# Mutations of a helical minibinder against the HigB toxin

The binder covered a patch of β-strands, with adjoining loops and the edge of a helix, on a bacterial HigB family toxin of a type II toxin-antitoxin system. This surface mixed aromatic and aliphatic side chains with basic ones.

Target sequence: MHVISRKPLNEFIERKDRTAKPALDRWYQTMKRNDFHSPDELLQMFSRQKVDRVDEFTVFDIGGKTAARLIVAIHYNRKKVYIRDVLTHAEYEKGNWKE

Starting binder, 82 residues: QALSDAEWDAFDRLADRAGDDDDEVYAMYQRIMRYGPPEEVLRAVAARSPAARELMREAADEQGIDFDRFLALFRETFRGIP

Predicted complex (target, then binder):
Amino acid sequence: MHVISRKPLNEFIERKDRTAKPALDRWYQTMKRNDFHSPDELLQMFSRQKVDRVDEFTVFDIGGKTAARLIVAIHYNRKKVYIRDVLTHAEYEKGNWKE
Amino acid sequence: QALSDAEWDAFDRLADRAGDDDDEVYAMYQRIMRYGPPEEVLRAVAARSPAARELMREAADEQGIDFDRFLALFRETFRGIP
């Protein structure tokens, strides 16, 4: 799938949590290498405990020292993944990204 | 903010054209999600509203993007809106 874009992943690694880099890199490569056609196919590749759906968004539990959360909008028919936010767990629990 | 079908189509077309050089597509997506639904902004731009143009200019300036280029890209990307 086409992930738009790598920039927010790099910014999160550089500015907030460098220890999330291996998991974010693995997530990025997994998404680039595969075409998922539905949420069910996505859950077969990722642990159901690591993926949540919140409204139209998909939220990945990435990890790292900050227990990072990756929030994306997936357009399955067009094979596009738009990055909404990359947050520390503390930022995610505040819920400001929904505003 | 949920994207409409037209907004999805516009972003998907822009992303296809950009390929791996997609940081501007990301910036466009983030601005629309942050500043509200683009349909209202695009309608106001089509009507040549001074207030809507100022909102678009402020959004472009905050991200360091030339306003005329941003507006042209926005209109082309959201074909059929004006």
């Amino acid at each position: 799938m086409h992930v738009i874009s790598r920039k927010p992943l790099n910014e999160f690694i550089e500015r907030k949590d460098r220890t999330a880099k291996p998991a974010l890199d693995r997530w990025y490569q997994t998404m680039k290498r595969n075409d998922f056609h539905s949420p069910d196919e996505l859950l077969q590749m990722f642990s159901r405990q690591k993926v949540d759906r919140v409204d139209e968004f998909t939220v990945f539990d990435i990890g790292g020292k900050t227990a990072a959360r990756l929030i994306v909008a997936i357009h399955y028919n067009r094979k596009k993944v738009y990055i909404r936010d990359v947050l520390t767990h503390a930022e995610y629990e505040k819920g400001n990204w929904k505003e | 903010q949920a994207l409409s079908d037209a907004e999805w189509d516009a972003f998907d077309r822009l992303a296809d054209r950009a390929g791996d050089d997609d940081d501007e597509v990301y910036a466009m997506y983030q601005r629309i999600m942050r500043y509200g639904p683009p349909e209202e902004v695009l309608r106001a731009v089509a009507a040549r509203s001074p207030a809507a143009r100022e909102l678009m200019r402020e959004a472009a300036d905050e991200q360091g993007i030339d306003f005329d280029r941003f507006l042209a890209l926005f209109r082309e990307t959201f074909r059929g809106i004006p």

All structures and binding effects were computed, and none was tested by experiment. Each mutant was made from the baseline, the best design up to that point, and mutations always refer to the binder.

## Helices 1 and 2 across the target strands

Where D12N, A15T, D23E and V25A were made, predicted affinity fell steeply. Binder D12 had hydrogen-bonded to target H75 and Y82 and paired with R78, binder D23 had hydrogen-bonded to target S5, and binder A15 and V25 had rested on target I4. The mutant could not be placed reliably, so lost charge and thinner packing were only possible causes.

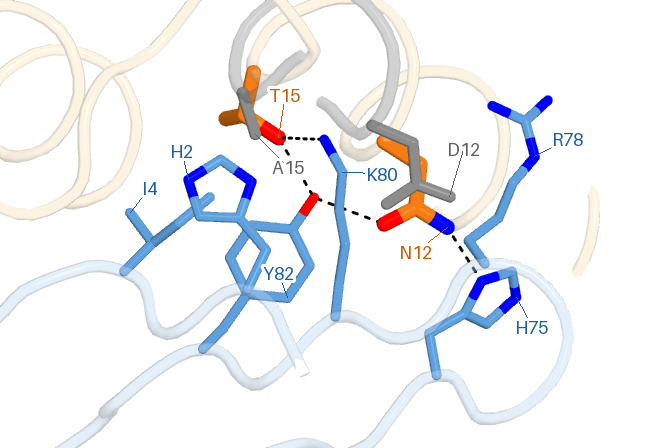
D12N and A15T near target H2, I4, H75, R78, K80 and Y82, with old side chains gray, new ones orange and target residues blue. Each close-up shows one of several predicted models, with close polar atoms joined by dashes; the text goes by what most predictions agree on, which may be fewer bonds.

Predicted binding with A2Y, A15Y, D22T and Q30W worsened greatly. Binder Q30 had hydrogen-bonded to the backbone of target I83 and R84, and binder D22 to target H2. No dependable complex emerged, perhaps because these bonds were disturbed or the new rings crowded the interface.

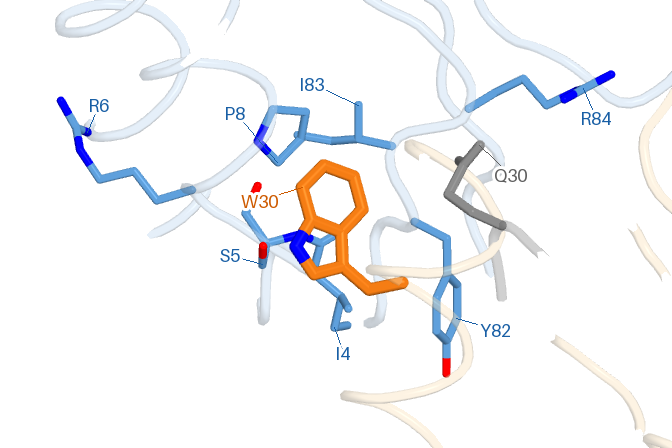
Q30W laid onto the earlier complex, near target P8, Y82, I83 and R84.

Our calculations indicated that D22E, A27E, E76D and F78Y strongly favored complex formation, and this mutant became the baseline. Of the new residues, only E22 touched the target steadily, keeping the hydrogen bond to H2 while leaving S5. Added negative charge may have suited the basic surface, but the contacts did not explain the gain.

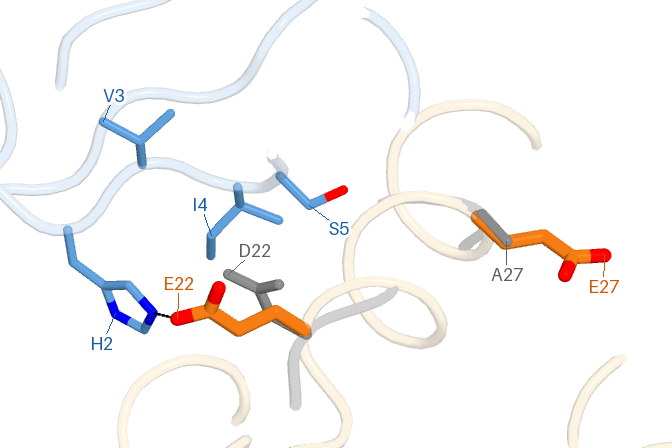
D22E and A27E, with target H2, V3, I4 and S5.

When R13Y, E22H, M33Q and R34Y were modeled, the complex was greatly destabilized and its arrangement became uncertain. Binder E22 had bonded to target H2, binder M33 had lain against target F57, and binder R34 had paired with target D85. Losing these may have outweighed any relief of repulsion between binder and target arginines.

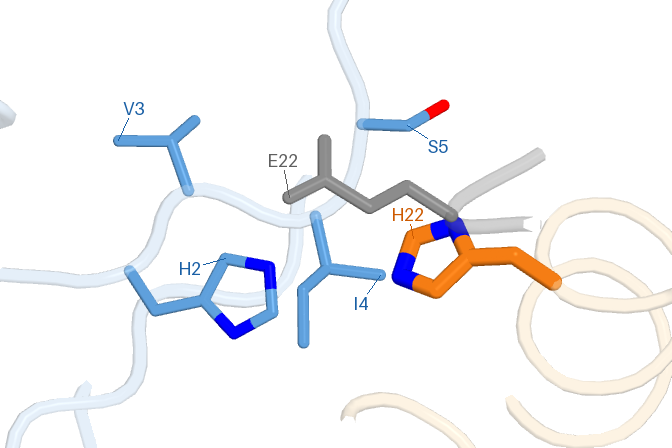
E22H beside target H2, V3, I4 and S5.

## Helix 1 and the patch around target H75

Introduced into the baseline, D12F, R13Y, D21G and E58R produced a large predicted loss in binding. No reliable placement was found, but phenylalanine cannot make the hydrogen bonds that binder D12 had formed with target H75 and Y82.

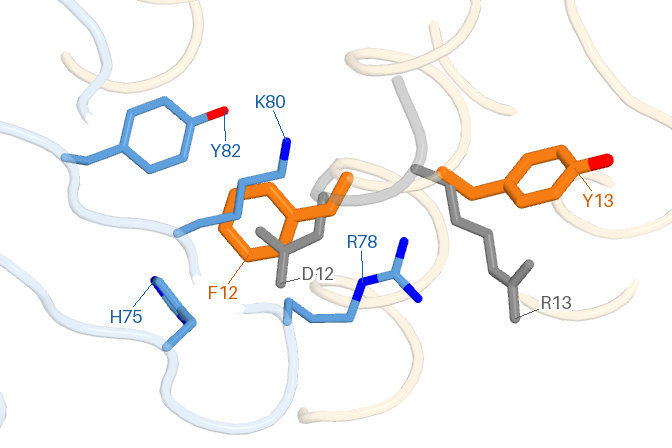
D12F and R13Y near target H75, R78, K80 and Y82.

Where D12F, R13Y, E22D and D76E were made, computed affinity dropped sharply. The geometry was unresolved. Aromatic rings again replaced charged residues facing target R78, and the acid reaching target H2 was shortened, so either region could have contributed.

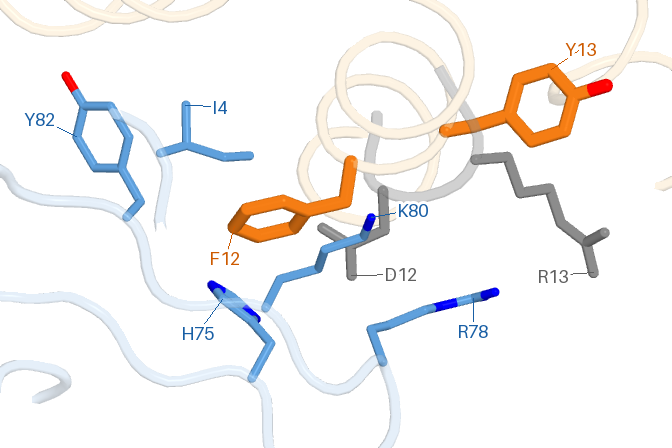
D12F and R13Y with target I4, H75, R78, K80 and Y82.

Modeled binding with D12F and Y26S became much worse. Binder F12 made no lasting contact where aspartate had been anchored, and binder D9 and D16 lost their salt bridges to target R78. Binder S26 touched target I4 and bonded to the S5 backbone, but lacked the tyrosine's reach to P8 and I83. Both helices thus gave up contacts.

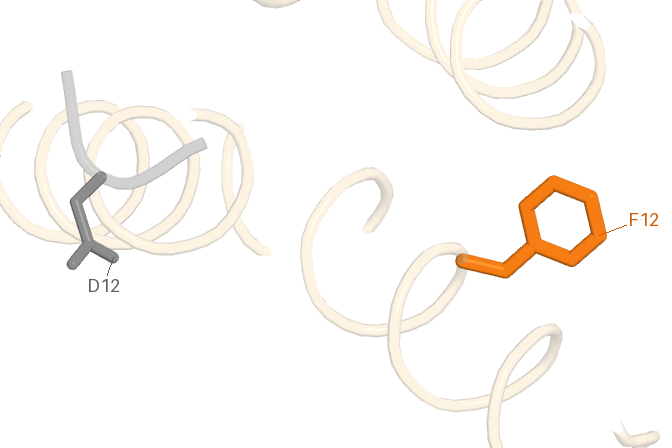
D12F, with the old binder laid onto the new complex and no target residue near enough to draw.

Our calculations indicated that F11V, R13W, A15V and E22G strongly disfavored complex formation. Binder F11 had leaned on target Y82, and binder A15 on target K80. No trustworthy structure resulted, though valine and glycine both suit helices poorly, and glycine has no side chain to offer target H2.

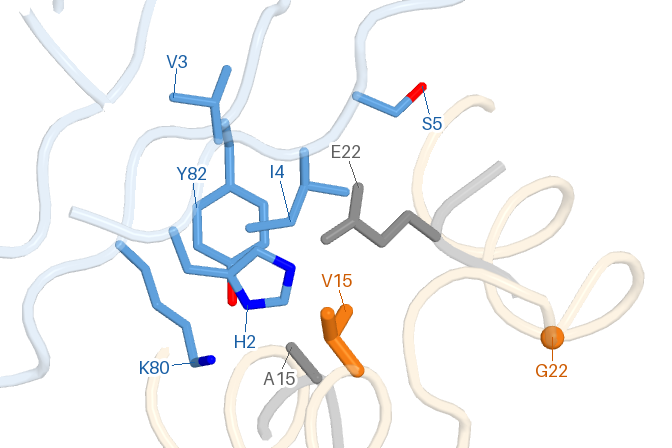
A15V and E22G near target H2, I4, S5, K80 and Y82.

## The periphery and the contact with target H2

When A51V and D76E were modeled, the complex was essentially unaffected, and the baseline was retained. Neither position engaged the target consistently before or after, which probably explained the tolerance.

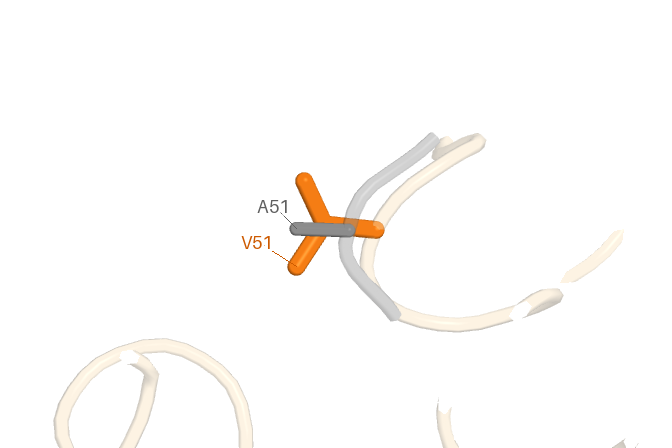
A51V, with no target residue near enough to draw.

Introduced into the baseline, D12F, R13F, E22D and P37G produced a severe loss in expected binding. The binder could not be positioned with confidence. Removal of the D12 hydrogen bonds was again a plausible cause, while P37 lay in a binder loop without steady target contact.

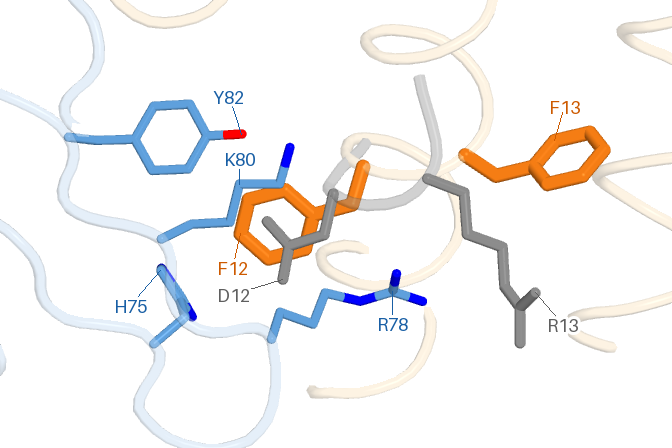
D12F and R13F near target H75, R78, K80 and Y82.

Where E22D, E27A, S49D and E58R were made, predicted affinity declined steeply. Binder D22 still bonded to target H2 and added contact with I4 and S5, while the other mutated sites had no stable target partners. Binder D16 lost its salt bridge to target R78. Reverting positions 22 and 27 may have undone the earlier gain, although the contacts hardly explained so large an effect.

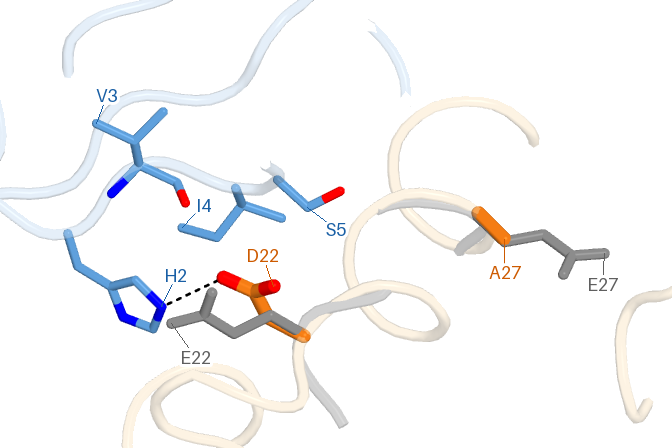
E22D and E27A, with target H2, V3, I4 and S5.

## The basic edge and the nonpolar center

Computed binding with W8K, R13D, A15Q and D16E worsened greatly. Yet binder D13 turned repulsion from target R78 into a salt bridge, binder Q15 hydrogen-bonded to target K80, and binder E16 kept the existing ion pairs. Binder K8 still touched target H75, but a flexible cation may have been a poor substitute for the broad tryptophan ring. The contacts alone did not account for the loss.

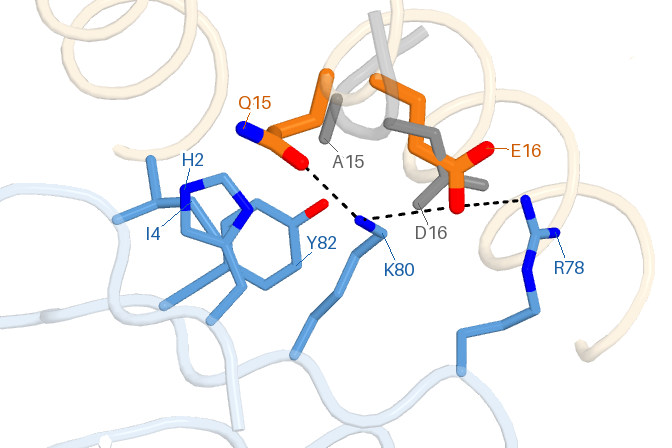
A15Q and D16E near target H2, I4, R78, K80 and Y82.

Our calculations indicated that E22D and Y26D disfavored complex formation. Binder D26 touched target S5 and P8 but gave up I4 and I83, nonpolar residues better suited to a ring than to a carboxylate. Binder D22 kept the bond to target H2, while binder D23 lost its hold on target S5 and K7. A salt bridge from binder D20 to target K32 apparently did not compensate.

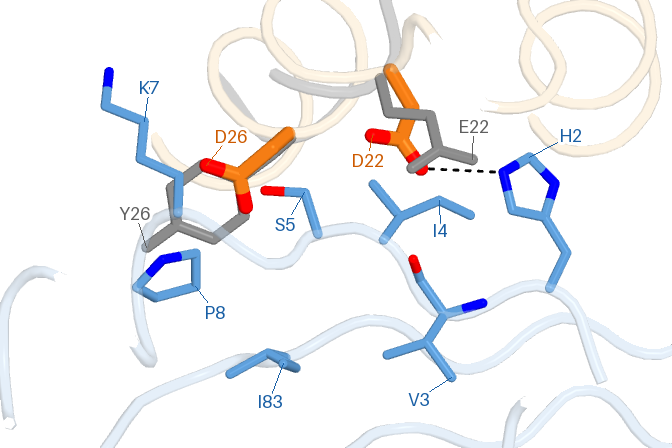
Y26D and E22D near target H2, I4, S5, K7, P8 and I83.

When R13Y and D16A were modeled, the complex was strongly destabilized, leaving no well-defined arrangement. Alanine removed the charge that had paired binder D16 with target R78 and K80. This was a plausible cause, but R13Y was never tested alone and could have shared responsibility.

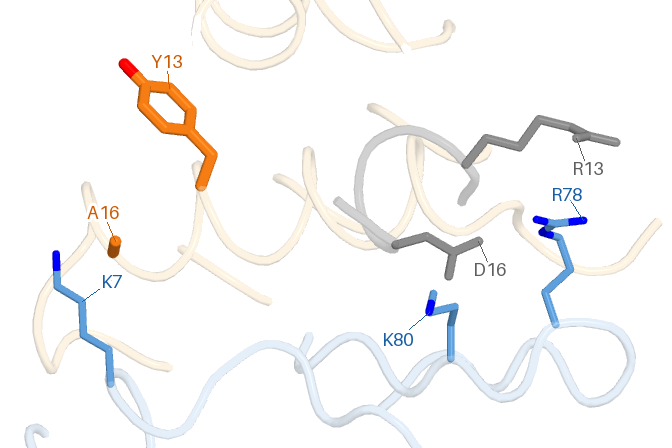
D16A and R13Y laid onto the earlier complex, with target K7, R78 and K80.

Introduced into the baseline, A2G, F11M, D23G and Y29L produced a large computed loss in binding. Binder F11 and Y29 had both pressed against target Y82, and binder D23 had met target S5 and K7. The mutant's placement was uncertain, but removing both rings and putting glycine in helix 2 may have loosened the interface.

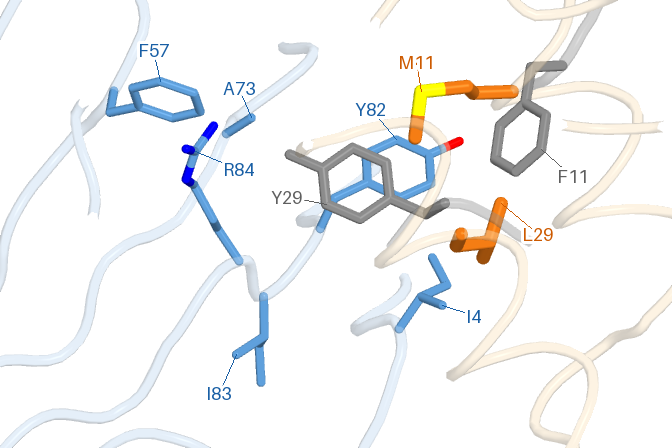
Y29L and F11M near target I4, F57, A73, Y82, I83 and R84.

## The binder loops and helix 2 beside target K7

Where A2R and D21N were made, predicted affinity climbed, and this mutant became the baseline. Binder A2 had only grazed target E56, and neither new residue held a steady contact, so the gain had no direct explanation. In this design, binder E27 formed a salt bridge with target K7.

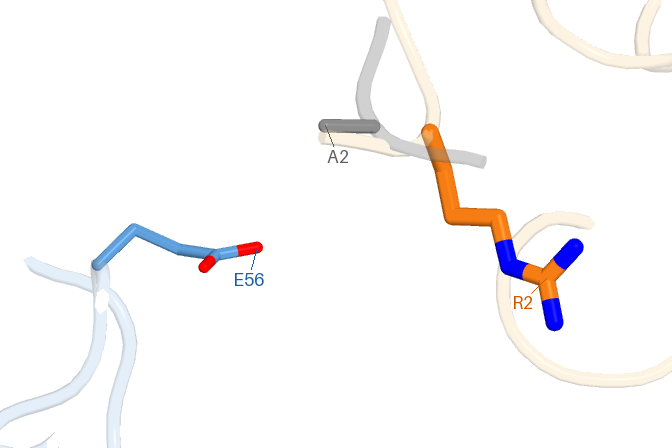
A2R with target E56.

Predicted binding with E22N, D23N, Y26F and E27P worsened sharply. Binder N22 bonded to target S5 instead of H2, binder N23 bonded to target E11, and binder P27 lost the pairing with target K7. The binder shifted, moving its F26 onto target F57, I83 and R84, and breaking the bonds from its D12 to target H75 and Y82. Proline may have distorted helix 2, although the loss of acidic groups could also have mattered.

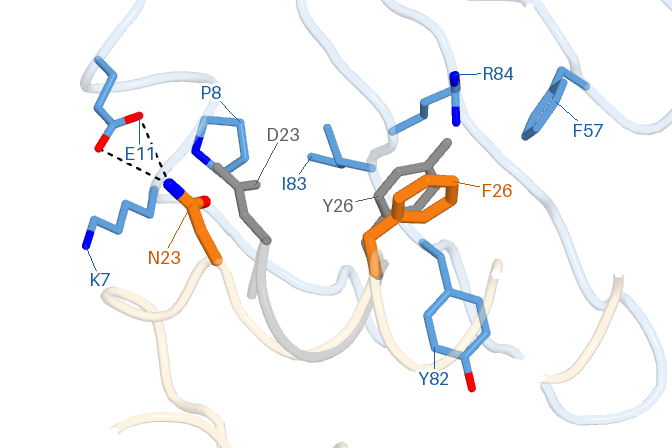
Y26F and D23N, with the old binder laid onto the new complex, near target K7, P8, E11, F57, I83 and R84.

## The whole interface

The best design carried A2R, D21N, D22E, A27E, E76D and F78Y, and was predicted to bind far better than the starting binder.

Final sequence: QRLSDAEWDAFDRLADRAGDNEDEVYEMYQRIMRYGPPEEVLRAVAARSPAARELMREAADEQGIDFDRFLALFRDTYRGIP

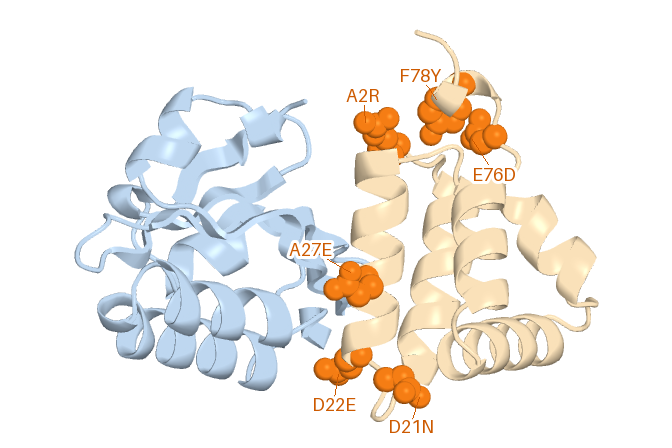
The final complex, with the target pale blue, the binder pale orange and side chains that differ from the start as orange spheres.

The predictions favored acidic side chains around an aromatic center. On helix 1, binder D12 hydrogen-bonded to target H75 and Y82, while binder D9 and D16 paired with target R78 and K80. On helix 2, binder E22, D23 and E27 met target H2, S5 and K7, respectively, and binder Q30 bonded to the target backbone at I83 and R84. Rings supplied much of the packing: binder W8 on target H75, binder F11 and Y29 on target Y82, and binder Y26 on target I4, P8 and I83.

The predictions disfavored mutants that replaced these rings, removed the acid at binder position 12 or 16, enlarged binder A15, exchanged binder E22, or put glycine or proline into helix 2. New salt bridges did not guarantee better predicted binding. Because every mutant combined mutations, these preferences remained inferences about individual positions.